Variants of a minibinder against an alphaproteobacterial response regulator

The surface covered by the binder lay on a response regulator from Alphaproteobacteria, where a helix displaying leucine, valine and methionine ran beside loops bearing acidic side chains and a lysine-proline-phenylalanine stretch.

Target sequence: MTDVLSGRRILVVEDESLVAMLLETVLGDMGCDVVGPVSNIGDGLSAVAGEAALDAALLDVNVAGQEVFPIAEALQARGVPFVFSTGYGESGLPEHWRGHPTVQKPFTDTAIRDALMVAMDIRTA

Starting 86-residue minibinder: SNSGERLFEVAESPRDFLNMARRLIRKFRRAFERGEMSPERLLRMLRDLREDTRILKELMGGYLEEEIDEVIEMVEELMEEIRGAL

In silico complex, binder last:
Amino acid sequence: MTDVLSGRRILVVEDESLVAMLLETVLGDMGCDVVGPVSNIGDGLSAVAGEAALDAALLDVNVAGQEVFPIAEALQARGVPFVFSTGYGESGLPEHWRGHPTVQKPFTDTAIRDALMVAMDIRTA
Amino acid sequence: SNSGERLFEVAESPRDFLNMARRLIRKFRRAFERGEMSPERLLRMLRDLREDTRILKELMGGYLEEEIDEVIEMVEELMEEIRGAL
Repeated sequence: MTDVLSGRRILVVEDESLVAMLLETVLGDMGCDVVGPVSNIGDGLSAVAGEAALDAALLDVNVAGQEVFPIAEALQARGVPFVFSTGYGESGLPEHWRGHPTVQKPFTDTAIRDALMVAMDIRTA
Repeated sequence: SNSGERLFEVAESPRDFLNMARRLIRKFRRAFERGEMSPERLLRMLRDLREDTRILKELMGGYLEEEIDEVIEMVEELMEEIRGAL
């Protein structure tokens, strides 16, 4: 058995330590390599600029009291797909981000996988 | 609305919270056994998990008390093992 995301390098931006470790566990169980997790905007921007291989990212919309959108802009500029993680669905996003792939909390393994597959344009067989 | 809601933001129910906690404890135990995280970081993470679980216990008013106590005990046992290896 091989998950379709196996071997993918996924940046995680999340400031709550236990939630970040849970996400690392979930993605690790899918065979992903987690970059980070990073817990603030500055470290996220550094990771996007410095990582030679990023396949996707999972971005908590609020990180350490700041909105994640500078990181989203950097990923978009680099052509790296990403998913927003939010407690309020896409209605908590600025208008130009609405419709972008999003996982609403609470997390399930399936919801995270499906959203990443959508963002990465991976078809289910 | 307070600091105890961090892991609760991603849990669907009290039982889901407990399942997440058990999953994290297994990850921390493996990380300890494999030397993949420092003992100091592991103890910090376990203290945070214990506090979130204790907050759950207060909120539940006796509901799921045995399961909640089991998770707290698992956390405390792992913390003791890590401290004993220092």

All complexes were modelled, and every effect on binding was estimated from those computed interfaces rather than measured.

At the start, binder helix 1 lay along the loops, with Arg6 paired to target Glu16, Glu9 paired to target Lys105, and Val10 sharing a backbone hydrogen bond with target Phe107. Helices 2 and 3 covered the target's Leu18, Met21 and Leu22, while binder Arg23 formed salt bridges with target Asp29 and Asp109. Each mutant was compared with the reference, the best design up to that point, beginning with this one. Swaps always name binder residues.

With p.Lys27Glu + p.Met37Arg, predicted affinity decreased. Glu27, in binder helix 2, still touched target Met21 and reached Thr25, and the binder's loop residue Arg37 gained a salt bridge to target Glu24. However, binder Val10 lost its backbone bond and Met45 left target Leu18, losses that may have outweighed the new charge pair.

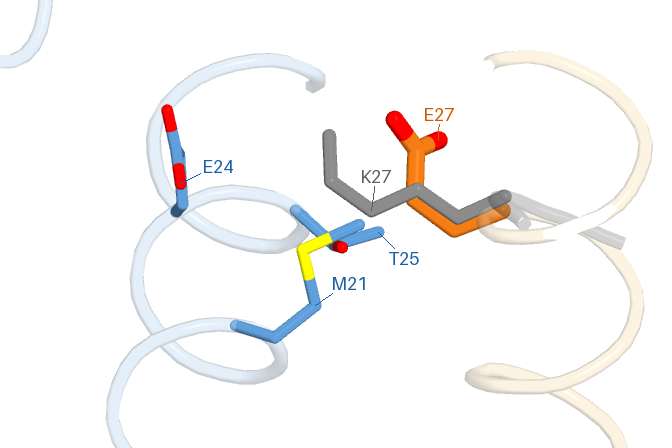
The p.Lys27Glu swap, old side chain in gray and new in orange, with target Met21, Glu24 and Thr25 in blue. Each close-up shows one of several predicted models, with close polar atoms joined by dashes; the discussion ignores those that don't recur across predictions.

The mutant p.Val10Tyr + p.Asp69Glu was predicted to bind worse. Tyrosine kept valine's target neighbours and hydrogen-bonded to target Lys105, but the backbone bond to Phe107 disappeared. Binder position 69, in helix 4, made no lasting contact either way, so the bulky ring was the likelier cause.

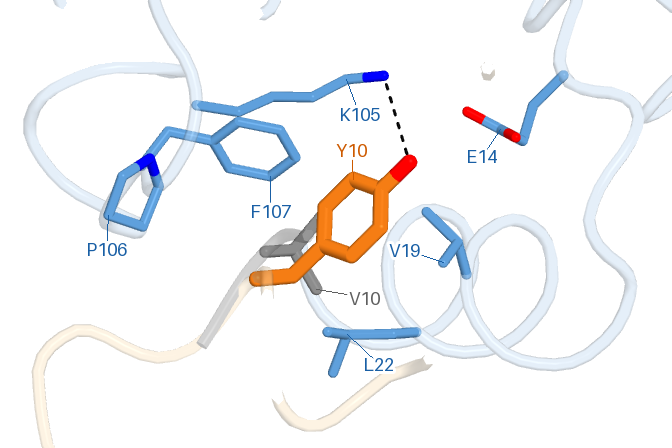
The p.Val10Tyr swap with target Glu14, Val19, Leu22, Lys105, Pro106 and Phe107.

For p.Leu7Met + p.Met45Tyr, computed binding went down. Binder Met7 rested on target Leu18, which leucine had only grazed, and Tyr45 in binder helix 3 met target Ser17, Leu18 and Met21 just as methionine had. These contacts did not explain the decline.

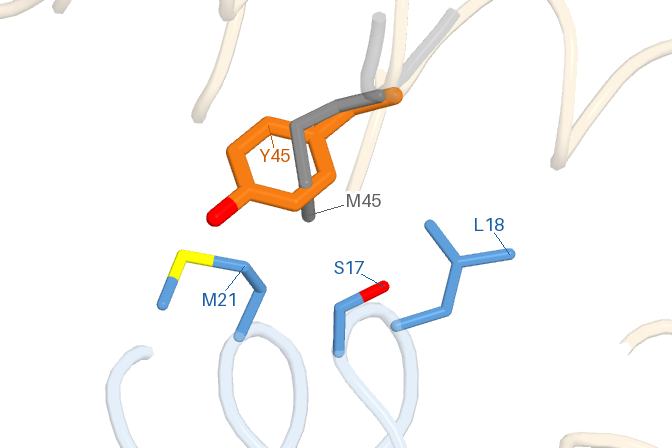
The p.Met45Tyr swap with target Ser17, Leu18 and Met21.

After p.Leu24Tyr + p.Lys27Trp, predicted affinity decreased sharply. Binder Leu24 had sat against target Leu18, Met21 and Leu22, with Lys27 also on that methionine. The mutant could not be placed reliably. Two large rings may have crowded this hydrophobic patch.

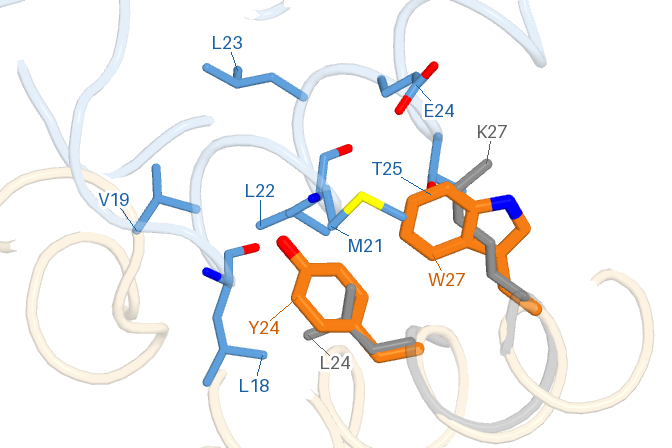
The p.Leu24Tyr + p.Lys27Trp mutant laid onto the reference pose, with target Leu18, Val19, Met21, Leu22, Leu23, Glu24 and Thr25.

The pair p.Lys27Met + p.Arg41Phe was predicted to bind far worse. Both swaps replaced a positive side chain with a nonpolar one near target Met21, which Arg41 of binder helix 3 had just brushed. No dependable pose emerged to show what either new residue did.

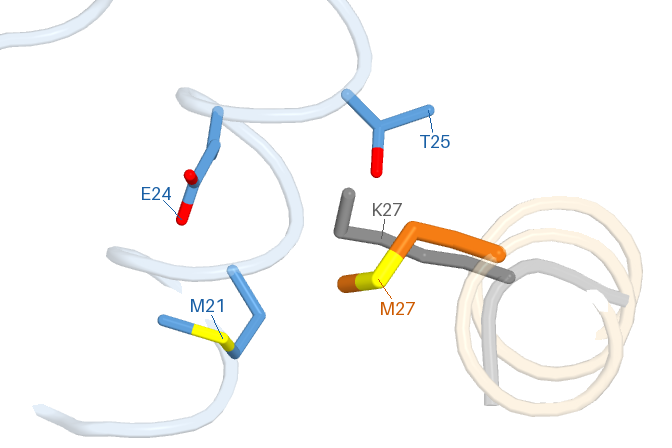
The p.Lys27Met swap with target Met21, Glu24 and Thr25.

With p.Lys27Phe + p.Asp48His, computed binding went down steeply. Rings replaced charged side chains that had rested on target Met21 and Leu18, respectively, and the binder's placement was again uncertain. This suggested that binder position 27 disfavored large nonpolar groups, although each had come with a second swap.

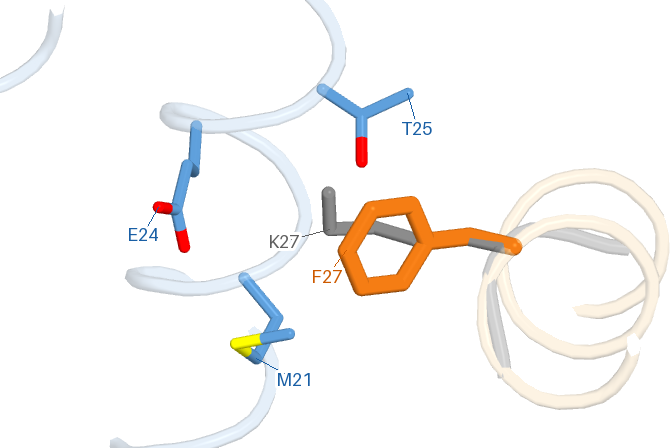
The p.Lys27Phe swap laid onto the reference pose, with target Met21, Glu24 and Thr25.

For p.Glu9Asp + p.Ala31Leu, predicted affinity increased, and this mutant became the reference. In binder helix 2, Leu31 reached target Met21, where alanine had made no steady contact. The shorter binder Asp9 gave up the salt bridge to target Lys105 and only skimmed Pro106. Binder Glu5 settled against that lysine, though also near the like charges of target Glu14 and Asp60. Added hydrophobic cover plausibly offset these costs, but neither swap was tested alone.

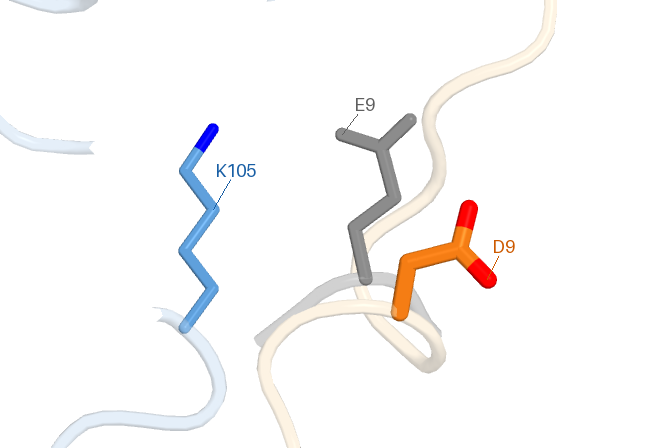
The p.Glu9Asp swap with target Lys105.

The combination p.Ser1Tyr + p.Asp48Val was predicted to bind much worse. In the reference, the binder's terminal Ser1 had hydrogen-bonded to target Glu14, Asp15, Asp60, Asn62 and Ala64, partly through its backbone. Tyrosine kept none of this, perhaps being too large to nestle among the loops. Binder Val48 still touched target Leu18, but Leu31 came away from target Met21.

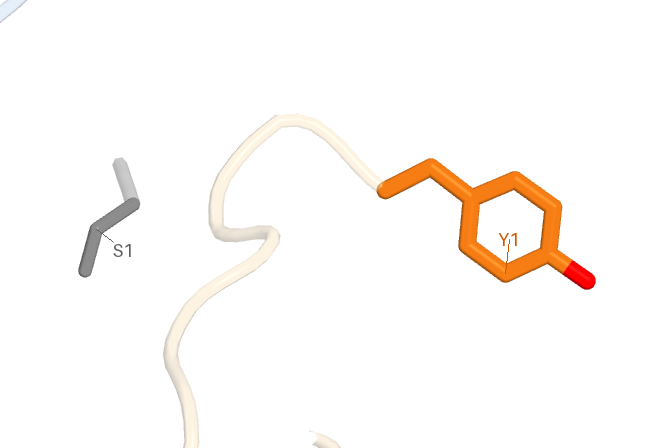
The p.Ser1Tyr swap, with the old binder laid onto the new pose and no target residue near enough to draw.

With p.Lys27Arg + p.Pro39Leu, computed binding was essentially unchanged, and the reference was kept. Arginine preserved the positive charge and the contact with target Met21, adding packing on Thr25 and a salt bridge to Glu24. Position 39, in binder helix 3, stayed off the interface. The new bridge brought no evident net gain.

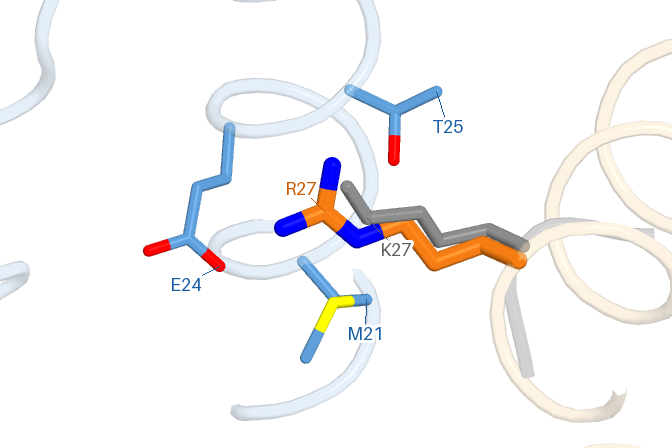
The p.Lys27Arg swap with target Met21, Glu24 and Thr25.

Following p.Lys27Ser + p.Asp48Met, predicted affinity decreased. The short serine hydrogen-bonded to target Thr25 but no longer covered Met21, while binder Met48 touched target Ser17 as well as Leu18. Lysine's long aliphatic stem may have been worth more than these additions.

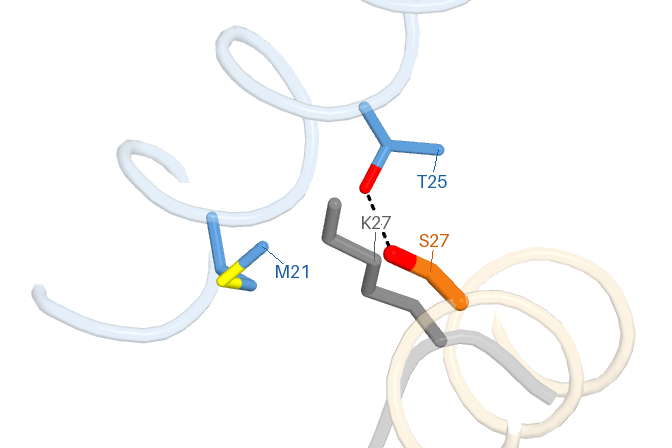
The p.Lys27Ser swap with target Met21 and Thr25.

The mutant p.Ser3Pro + p.Leu59Lys was predicted to bind better, and both swaps were carried forward. Neither position, in binder helices 1 and 3 respectively, had a steady target contact before or after. Binder Glu5 no longer sat near target Glu14, which may have eased repulsion. Proline often suits the first turn of a helix, but direct contacts offered no explanation.

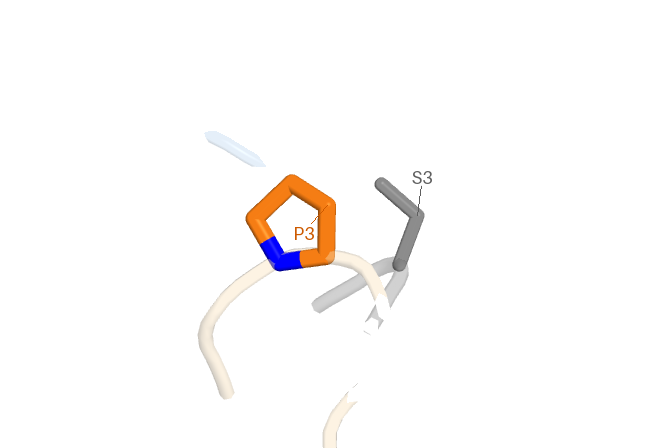
The p.Ser3Pro swap, with no target residue near enough to draw.

With p.Asp16Asn + p.Asp52Tyr, computed binding went up, making this the new reference. Asn16 in binder helix 2 grazed target Pro106, while Tyr52 in binder helix 3 lost aspartate's faint contact with target Leu18. More changed in binder helix 1, where Pro3, Arg6 and Leu7 gained packing against target Leu18, Glu16 and Leu22, respectively. Binder Ser1 meanwhile released target Glu14, Asp15 and Asp60. Removing two negative charges may have suited this acidic surface.

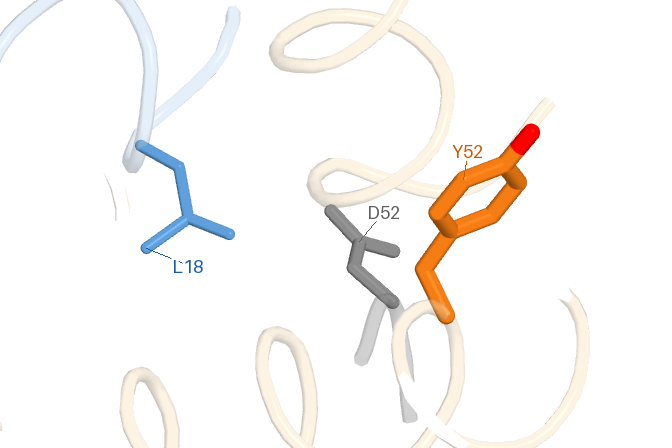
The p.Asp52Tyr swap with target Leu18.

For p.Pro3Tyr + p.Arg23Tyr, predicted affinity decreased greatly. Binder Tyr23 touched target Leu22 and Val26 and hydrogen-bonded to Asp109, but a neutral ring could not reproduce arginine's salt bridges. Binder Tyr3 met target Ser17 instead of Leu18. The pose shifted, bringing binder Phe17 and Met20 onto target Leu18 and binder Arg6 to target Asp15, at the expense of the binder's Leu7 packing and Val10 backbone bond.

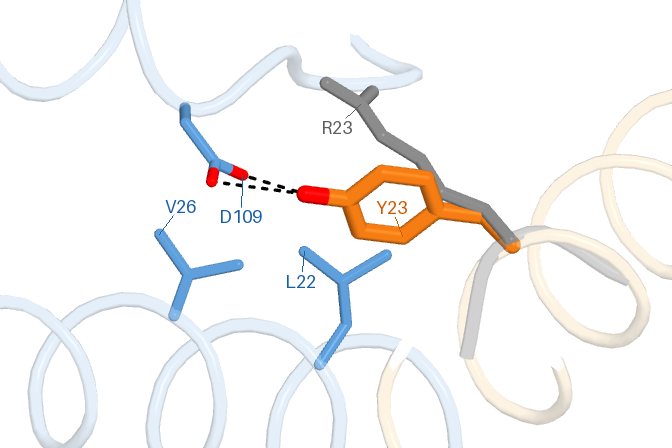
The p.Arg23Tyr swap, with the old binder laid onto the new pose, beside target Leu22, Val26 and Asp109.

The pair p.Val10Tyr + p.Leu31Ala was predicted to bind far worse. Binder Tyr10 lay on target Pro106 without valine's hold on Phe107, and alanine fell short of target Met21. The binder moved, so that its Tyr52 found target Leu18 while its Pro3, Leu7 and Glu12 lost contacts. Both tyrosine-10 mutants thus lacked the backbone bond, suggesting that it depended on a compact side chain.

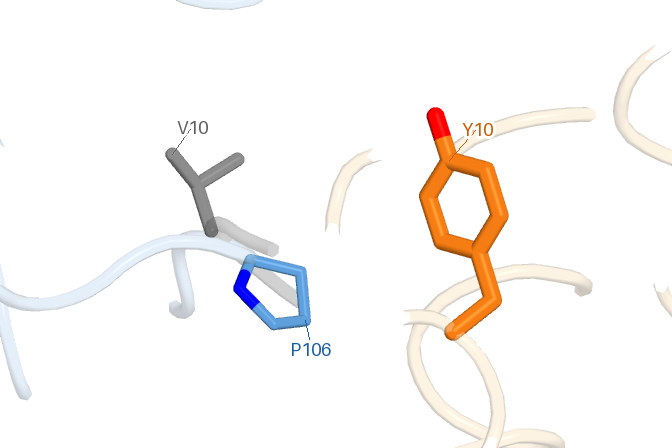
The p.Val10Tyr swap, with the old binder laid onto the new pose, beside target Pro106.

After p.Pro3Val + p.Arg23Lys, computed binding went down markedly. Lysine retained target Thr25 and Asp29 but lost Val26 and Asp109, and binder Val3 left the interface. In the displaced pose, binder Asp48 and Tyr52 engaged target Leu18, while binder Val10 let go of target Phe107. Charge alone seemed insufficient at binder position 23, where arginine's broad guanidinium could span both aspartates, though losing proline may also have mattered.

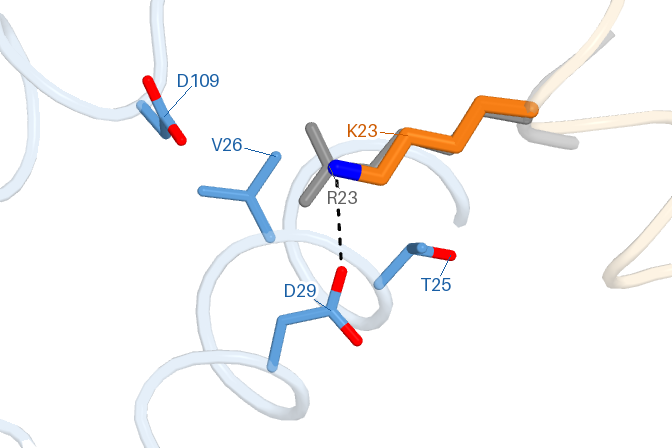
The p.Arg23Lys swap with target Thr25, Val26, Asp29 and Asp109.

With p.Leu7Tyr + p.Arg30Glu, predicted affinity decreased substantially. Binder Leu7 had fitted against target Leu18 and Leu22, whereas tyrosine merely brushed target Tyr88. Glu30 put an acid where arginine had lightly touched target Asp29. The binder slid, gaining contacts with target Pro106 but losing its Pro3 and Arg6 packing and its Val10 backbone bond. Both bulk and charge repulsion were plausible causes.

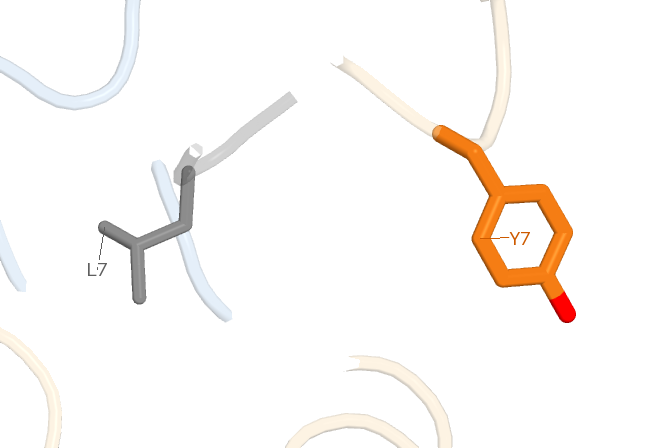
The p.Leu7Tyr swap, with the old binder laid onto the new pose and no target residue near enough to draw.

The best design overall carried p.Ser3Pro + p.Glu9Asp + p.Asp16Asn + p.Ala31Leu + p.Asp52Tyr + p.Leu59Lys. It was predicted to bind far better than the start, with a confidently modelled interface in which binder Asp9 did form a salt bridge to target Lys105.

Final sequence: SNPGERLFDVAESPRNFLNMARRLIRKFRRLFERGEMSPERLLRMLRDLREYTRILKEKMGGYLEEEIDEVIEMVEELMEEIRGAL

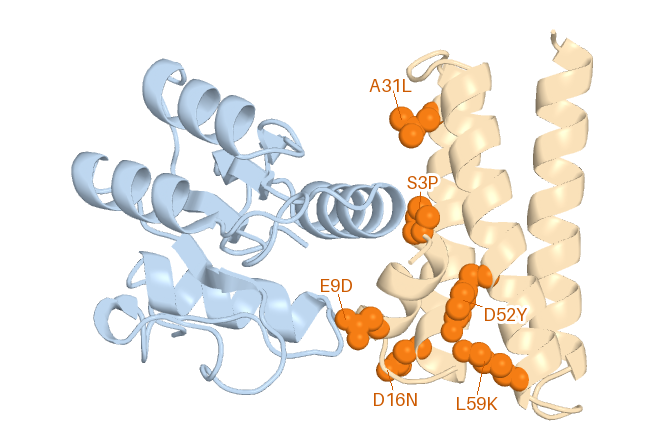
The whole final complex, with the target in pale blue, the binder in pale orange and side chains differing from the start as orange spheres.

The predictions favored close hydrophobic cover over target Leu18, Met21 and Leu22, supplied by binder Pro3, Leu7, Met20, Leu24, Phe28, Leu31, Met45 and Leu49. Beside this patch, they favored a compact binder Val10 with its backbone bonded to target Phe107, and a long, positive lysine or arginine at binder position 27. Complementary charges framed the interface: binder Arg23 faced target Asp29 and Asp109, binder Arg6 faced target Glu14, Glu16 and Asp60, and binder Asp9 faced target Lys105.

Because swaps came in pairs, the lessons for single positions remained inferences. Within that limit, the predictions favored avoiding tyrosine at binder positions 3, 7, 10, 23, 24 and 45, lysine in place of Arg23, and nonpolar, short or acidic residues at position 27. They also favored keeping extra negative charge away from the target's acidic rim.